Reshaping a nanobody against a DUF1330 protein

The starting design is a 118-residue nanobody set against a helical surface of a DUF1330 domain-containing protein from Microbulbifer.

Target: MIYLFMHAEVEDFNRWQEILTDFKPILNQMGATKTSIYQEIGSPNNITVIHEFPSKEKAEAFVNSSELHKARKKAGVIGAPRVWFTEKL

Starting nanobody: QVQLVESGGGLVQPGGSLRLSCVDSRSIVSKSSLNWYRQAPGKERELVAALLFPGITFYADSVKGRFTISRDNAKNTVYLQMRDLKPEDTAVYYCNLRNSRTGEDSPWGQGTQVTVSS

Co-folded model of the target and the binder:
Amino acid sequence: MIYLFMHAEVEDFNRWQEILTDFKPILNQMGATKTSIYQEIGSPNNITVIHEFPSKEKAEAFVNSSELHKARKKAGVIGAPRVWFTEKL
Amino acid sequence: QVQLVESGGGLVQPGGSLRLSCVDSRSIVSKSSLNWYRQAPGKERELVAALLFPGITFYADSVKGRFTISRDNAKNTVYLQMRDLKPEDTAVYYCNLRNSRTGEDSPWGQGTQVTVSS
Repeated sequence: MIYLFMHAEVEDFNRWQEILTDFKPILNQMGATKTSIYQEIGSPNNITVIHEFPSKEKAEAFVNSSELHKARKKAGVIGAPRVWFTEKL
Repeated sequence: QVQLVESGGGLVQPGGSLRLSCVDSRSIVSKSSLNWYRQAPGKERELVAALLFPGITFYADSVKGRFTISRDNAKNTVYLQMRDLKPEDTAVYYCNLRNSRTGEDSPWGQGTQVTVSS
């Protein structure tokens, strides 16, 4: 199981959340098995997301997808998000 | 209760075209993301196309360039235009609306059968 971490600041949390909600069927089709969302205490527009994927290849395909790029732009993600791949210990 | 009715399926030869329709009597199509799924016998239901906020579409790799999702808000109707149909596209097709705020999906309808054979 690969855990894909994504951290970003967003312009508006509610708009970002609505787009993530809409995007979930696409996430599932790309192989995501679980998504966990964390909002920084005291900084509600600083968001960390963890997506679980069965392989690094699927996680990389998702990160590089045009669908994700378009979704981030519409969701108001500020700048480049920090993205990294992990394994659970 | 949301009632979605899929229609427009049928028997078609390879290379043919069909346009599927999905009608929502409650007029909420404009505030929802729109999804088309299909399920072939013995297979899991798979997402074929999605239309999120204006300008964001998704297509499964197997249908890219051949299928087009769209909506007509005046008619509360979602369309799936299918071109260059292949035997592998044979399935029951279902539409689905997802509430962008809550993530609630519409109940599944009966779907519409698409059969591609010579």

Residues are numbered sequentially, without an antibody scheme. The nanobody's CDR2 loop lays Ala50, Leu52 and Phe58 over the target's Ile26, while Ile56 reaches the target's Lys70 and Lys74. Framework Leu47 covers the target's Pro25, Ile26 and Gln29. Ser33 in CDR1 and Ser100 in CDR3 both meet the target's Asp22.

All structures and outcomes here come from computation, so every binding verdict is a prediction. Each variant makes its swaps in the best design so far and is compared with it.

Problem: How does p.Asn35Ser affect the favourability of binding?

Solution: It goes down in the prediction. The nanobody's Asn35, in CDR1, grazes the target's Pro25, and the shorter serine makes no lasting contact. Even this light touch may help fill the interface.

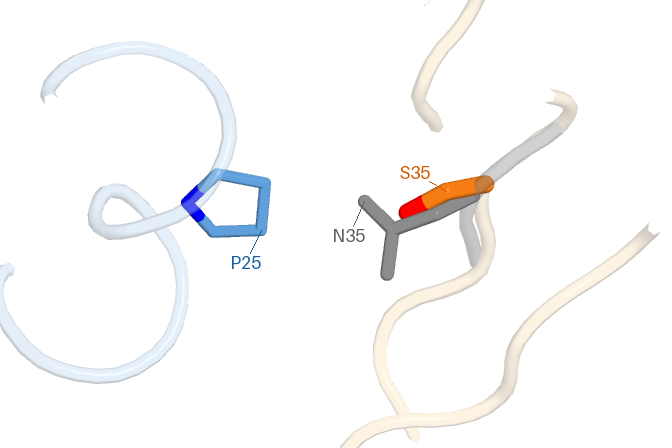
The p.Asn35Ser swap beside the target's Pro25, with the old side chain gray, the new one orange and the target blue. These views use one predicted model apiece and draw its polar contacts as dashes; some don't hold up in repeat predictions, and the text doesn't count them.

Problem: Does p.Ala50Val/p.Pro54Thr/p.Arg98Tyr make the nanobody stick better?

Solution: No, predicted binding is worse. Val50 and Tyr98 keep their predecessors' partners, the target's Ile26 and Pro25, and Thr54 adds hydrogen bonds to its Asp22 and Lys74. But the nanobody's Leu47 lifts off Pro25 and Ile26, a loss that may outweigh the new bonds.

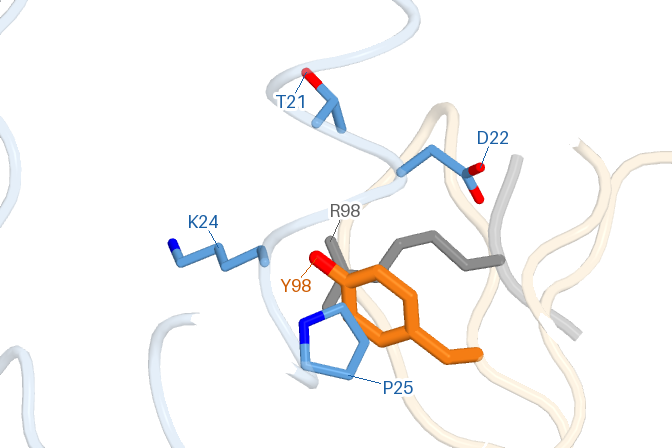
The p.Arg98Tyr swap with the target's Thr21, Asp22, Lys24 and Pro25.

Problem: Is the design improved by p.Phe53Tyr/p.Ile56Thr/p.Ser100Thr?

Solution: It appears not; predicted binding is far worse. The original residues meet the target's Ile19, its Lys70 and Lys74, and its Asp22, respectively. The variant has no reliable pose, so its contacts cannot explain the drop.

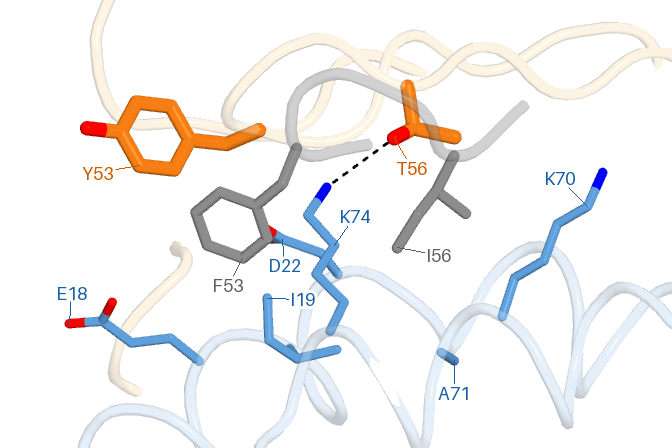
The p.Ile56Thr and p.Phe53Tyr swaps with the target's Ile19, Asp22, Lys70 and Lys74.

Problem: Is binding lower or higher after p.Pro54Val/p.Phe58Tyr?

Solution: Higher, as modelled, and both swaps carry forward. Pro54 only brushes the target's Lys74, whereas Val54 rests against both Lys74 and Ile19. Tyr58 keeps a ring on the target's Ile26, Gln29 and Glu67, though Met30 slips away in this model. Extra hydrophobic packing is a plausible reason, but neither swap is tested alone.

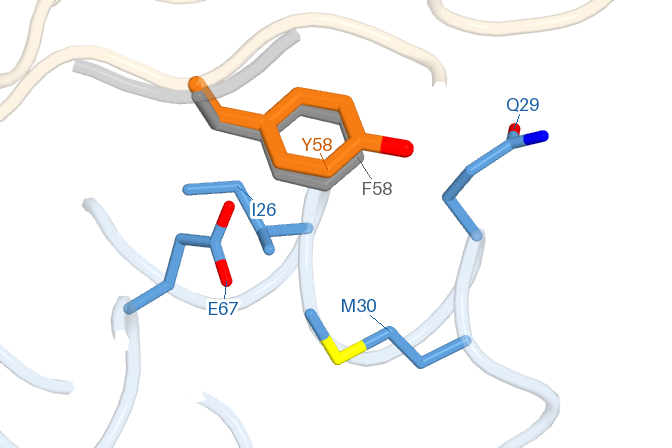
The p.Phe58Tyr swap among the target's Ile26, Gln29, Met30 and Glu67.

Problem: Is p.Thr102Ala harmful or helpful?

Solution: Neither, the prediction suggests, so Thr102 stays. This CDR3 residue scarcely reaches the target's Thr21, and alanine has no consistent partner. The position seems peripheral.

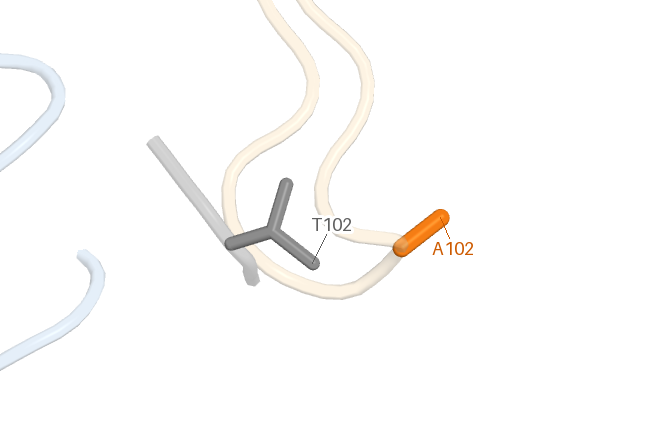
The p.Thr102Ala swap, with the old nanobody overlaid on the new pose and no target residue near enough to draw.

Problem: What does p.Tyr58His/p.Ser100Leu do to the favourability of binding?

Solution: It falls sharply in the model. His58 hydrogen-bonds to the target's Glu67 but leaves its Gln29. Leu100 cannot reproduce serine's hydrogen bond to the target's Asp22 and hardly reaches it. Either loss could matter.

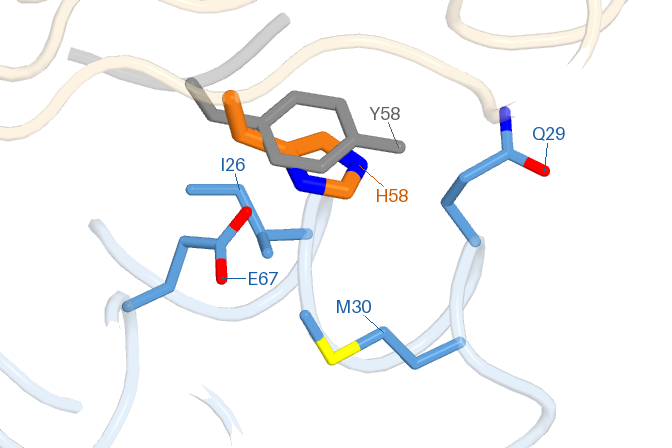
The p.Tyr58His swap with the target's Ile26, Gln29, Met30 and Glu67.

Problem: Does p.Phe53Lys give a tighter complex?

Solution: Yes, predicted binding improves, and Lys53 is kept. Both residues hydrogen-bond to the target's Asp22 through the backbone, so the contacts do not explain the gain. A positive charge may simply suit the acidic neighbourhood of the target's Glu18 and Asp22.

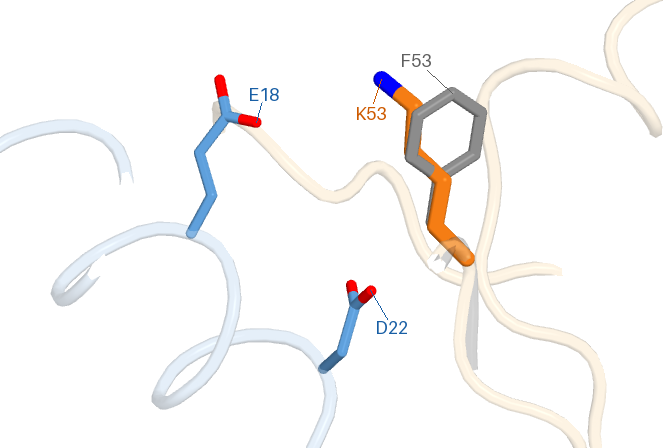
The p.Phe53Lys swap near the target's Glu18 and Asp22.

Problem: Is the nanobody improved by p.Ser33Ile/p.Ile56Val?

Solution: It appears not; computed binding is much worse, with no dependable pose. Beforehand, Ser33 touches and hydrogen-bonds to the target's Asp22, and Ile56 spans its Lys70, Ala71 and Lys74. A bulky, nonpolar isoleucine might crowd the aspartate, though this pair cannot establish that.

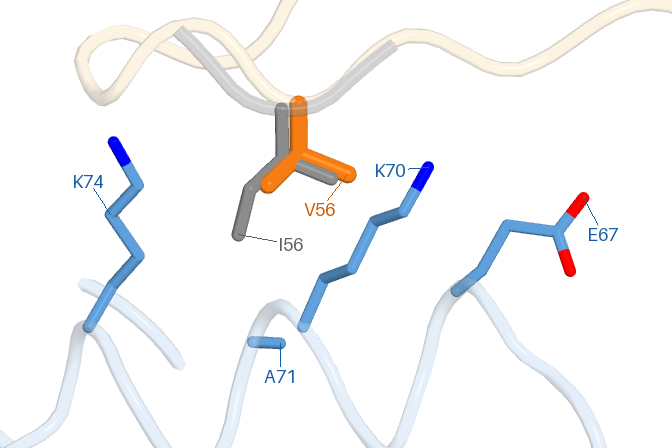
The p.Ile56Val swap with the target's Glu67, Lys70, Ala71 and Lys74.

Problem: Does p.Arg98Tyr alone leave binding lower or higher?

Solution: Much lower, by prediction. Tyrosine keeps arginine's hydrogen bond to the backbone of the target's Thr21 and its contact with Pro25, and adds packing on Thr21 and Asp22. The contacts do not account for the loss; arginine's charge or flexible reach may matter beside this acidic helix.

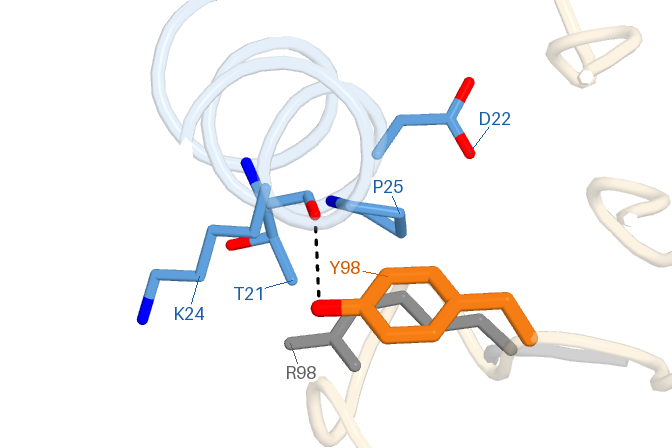
The p.Arg98Tyr swap beside the target's Thr21, Asp22, Lys24 and Pro25.

Problem: Does p.Asn35Trp/p.Arg101His harm or help?

Solution: It is predicted to do considerable harm. Trp35 extends from the target's Pro25 to Ile26, and His101 turns a faint contact with its Glu18 into a hydrogen bond. Yet the nanobody's Leu47 loses both Pro25 and Ile26, suggesting that the large ring displaces a useful neighbour.

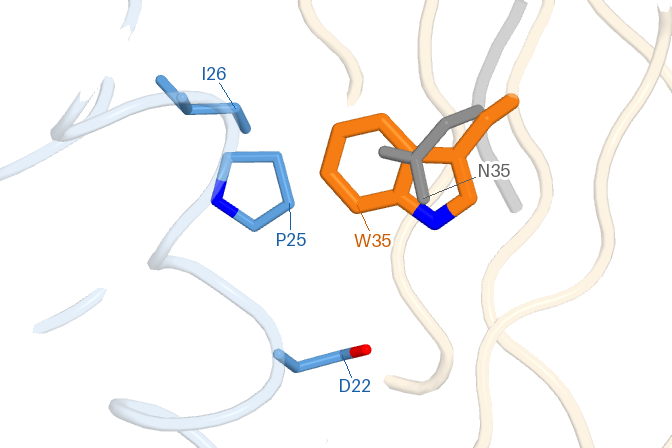
The p.Asn35Trp swap with the target's Asp22, Pro25 and Ile26.

Problem: How does the favourability of binding respond to p.Val54Met?

Solution: It goes down, as computed. Methionine keeps the target's Ile19 but loses Lys74, and a salt bridge from the nanobody's Lys53 to the target's Glu18 does not compensate. Compact, branched valine seems to fit between Ile19 and Lys74 better.

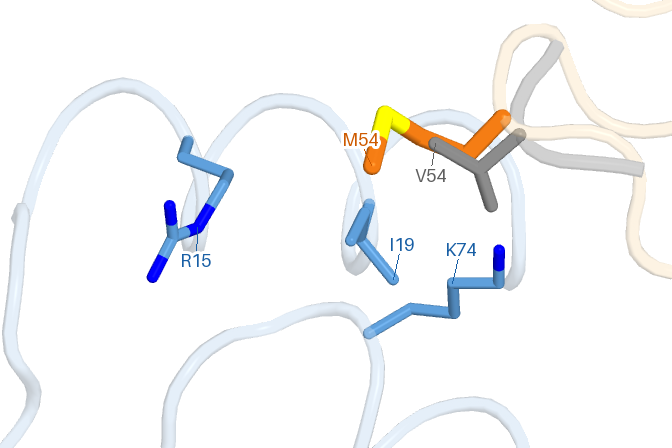
The p.Val54Met swap with the target's Arg15, Ile19 and Lys74.

Problem: Does the nanobody hold on better with p.Tyr58Asn/p.Ser100Asn/p.Arg101Leu?

Solution: No, modelled binding is far worse. Asn58 hydrogen-bonds to the target's Gln29 and Glu67 but leaves Met30, which tyrosine reaches in the best design so far. Asn100 touches the target's Asp22 without serine's hydrogen bond, and Leu101 settles against its Glu18. The new contacts apparently cannot replace the old.

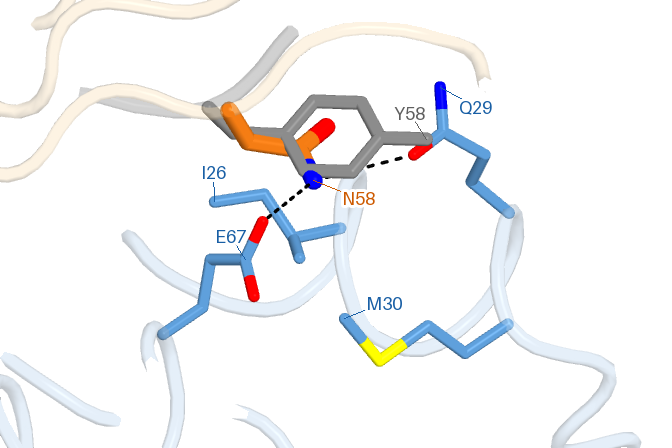
The p.Tyr58Asn swap with the target's Ile26, Gln29, Met30 and Glu67.

Problem: Is p.Ser33Ala/p.Ile56Val/p.Tyr58Phe an improvement?

Solution: It appears not; predicted binding barely changes, and the swaps are not kept. Ala33 touches the target's Asp22 without a hydrogen bond, Val56 retains only its Lys70, and Phe58 matches tyrosine's contacts. Since Val56 is tolerated here, Ile33 becomes the likelier cause of the earlier drop.

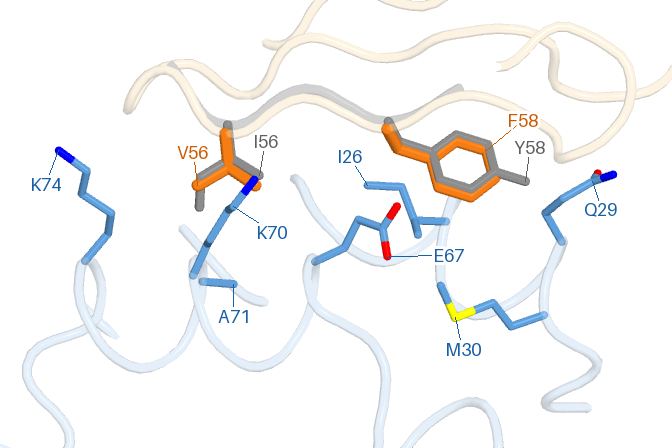
The p.Tyr58Phe and p.Ile56Val swaps with the target's Ile26, Gln29, Met30, Glu67 and Lys70.

Problem: Is binding weaker or stronger with p.Leu52Met/p.Ile56Trp/p.Thr102Asp?

Solution: Far weaker, in the prediction. Met52 keeps the target's Asp22 and Phe23, and Asp102 remains marginal. Trp56 leaves the target's Lys74 and reaches its Phe23 and Glu67. Its bulk may disturb the loop, since Val54 also loses Lys74 and Tyr58 loses the target's Gln29 and Met30.

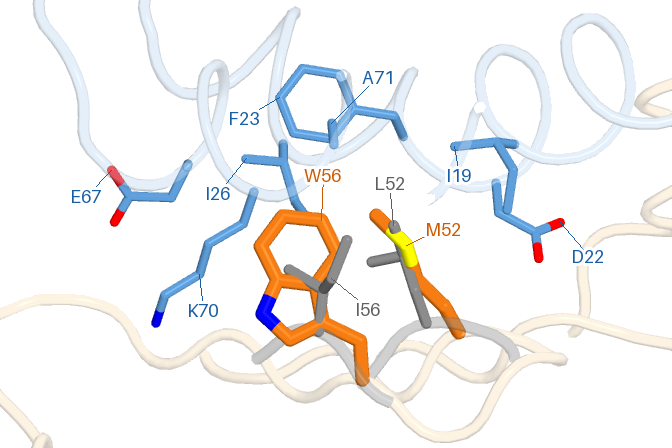
The p.Ile56Trp and p.Leu52Met swaps with the target's Asp22, Phe23, Glu67, Lys70 and Ala71.

Problem: Is p.Arg98Lys/p.Ser100Lys/p.Thr102Asn harmful or helpful?

Solution: Harmful, according to the model. Lys98 stays on the target's Pro25 but loses the hydrogen bond to Thr21's backbone. Lys100 trades the bond to the target's Asp22 for contact with Glu18, and Asn102 finds no partner. More positive charge does not seem to make up for those bonds.

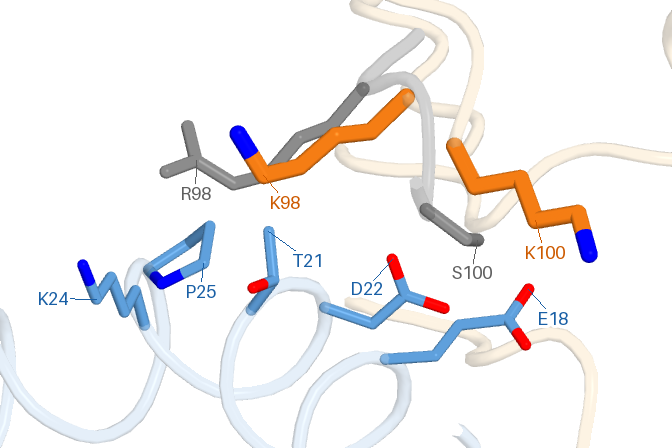
The p.Arg98Lys and p.Ser100Lys swaps with the target's Glu18, Thr21, Asp22 and Pro25.

Problem: How does p.Ile28Ser/p.Ser33Gly/p.Ile56Val affect the favourability of binding?

Solution: It goes up in the prediction, and all three swaps carry forward. The nanobody's position 28 has no stable target contact either way, and Val56 keeps only the target's Lys70. Gly33 replaces serine's bond to the target's Asp22 with a backbone hydrogen bond. Lys53 forms a salt bridge with the target's Glu18, while Arg98 trades its bond to Thr21 for packing. Glycine may let the helix settle closer, but the credit cannot be divided.

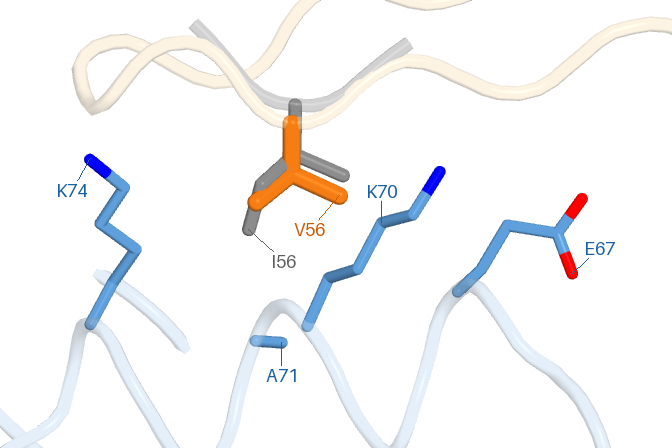
The p.Ile56Val swap beside the target's Glu67, Lys70, Ala71 and Lys74.

Problem: Does p.Ser100Lys by itself make the nanobody stick better?

Solution: No, predicted binding is much worse. Lys100 gains a salt bridge to the target's Glu18 but gives up the hydrogen bond to Asp22, and the nanobody's Lys53 loses its own bridge to Glu18. The lysines may compete for the same partner.

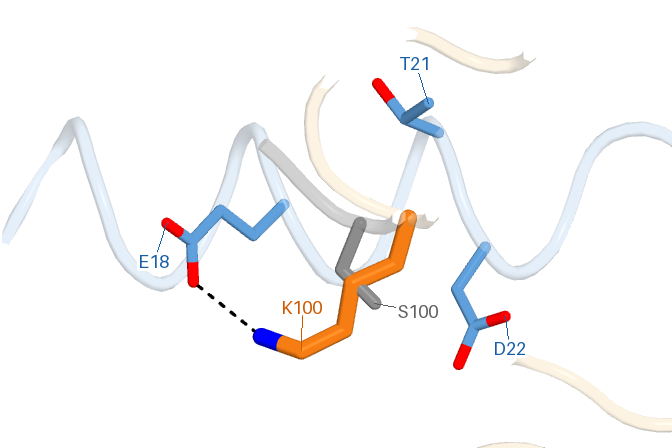
The p.Ser100Lys swap with the target's Glu18, Thr21 and Asp22.

Problem: Is the design improved by p.Gly33Pro/p.Tyr58Leu/p.Arg101Asn?

Solution: It appears not; computed binding worsens greatly. Pro33, lacking a backbone NH, touches the target's Asp22 without a hydrogen bond. Leu58 leaves the target's Gln29 and Met30 for Phe23 and Lys70, and Asn101 stays at the fringe. The nanobody's Asp61 also nears the target's like-charged Glu67. Several of these changes could contribute.

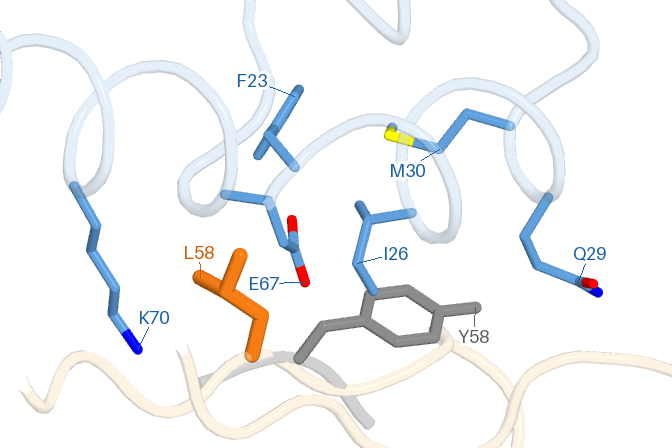
The p.Tyr58Leu swap with the target's Phe23, Ile26, Gln29, Met30, Glu67 and Lys70.

The best design overall carries p.Ile28Ser/p.Ser33Gly/p.Phe53Lys/p.Pro54Val/p.Ile56Val/p.Phe58Tyr. It is predicted to bind far better than the start, with a confidently modelled interface.

Final nanobody: QVQLVESGGGLVQPGGSLRLSCVDSRSSVSKSGLNWYRQAPGKERELVAALLKVGVTYYADSVKGRFTISRDNAKNTVYLQMRDLKPEDTAVYYCNLRNSRTGEDSPWGQGTQVTVSS

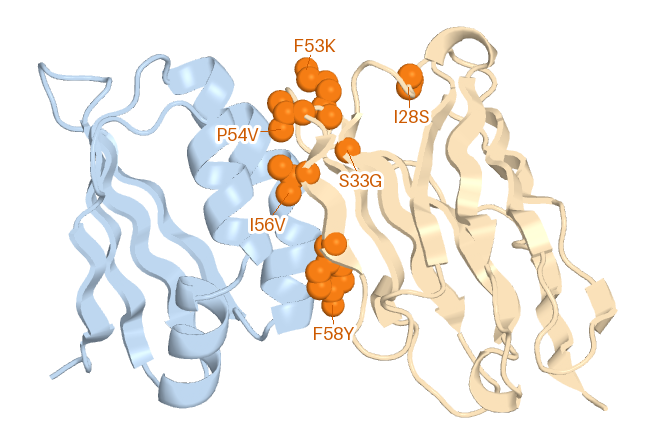
The final complex, with the target pale blue, the nanobody pale orange and the side chains changed from the start as orange spheres.

The predictions favour a binder that covers the target's Pro25, Ile26 and Phe23 with modest side chains, here Asn35, Leu47, Ala50 and Leu52. They favour tyrosine or phenylalanine at binder position 58, across the target's Ile26, Gln29, Met30 and Glu67. Valine suits position 54, between the target's Ile19 and Lys74, and valine or isoleucine suits position 56, against its Lys70.

Around the target's Asp22, the models prefer small residues and hydrogen bonds: glycine at binder position 33, with serine or alanine tolerated, and serine at 100, where every replacement appears in a poorer variant. They also favour Lys53 near the target's Glu18 and Arg98 over its Thr21 and Pro25.

The predictions argue against Ser35, Met54, Tyr98 and Lys100 in the binder, each tested alone. Less certainly, they discourage isoleucine or proline at 33, tryptophan at 35 or 56, and smaller residues at 58. Added contacts often come with weaker predicted binding here, especially when neighbouring residues lose theirs.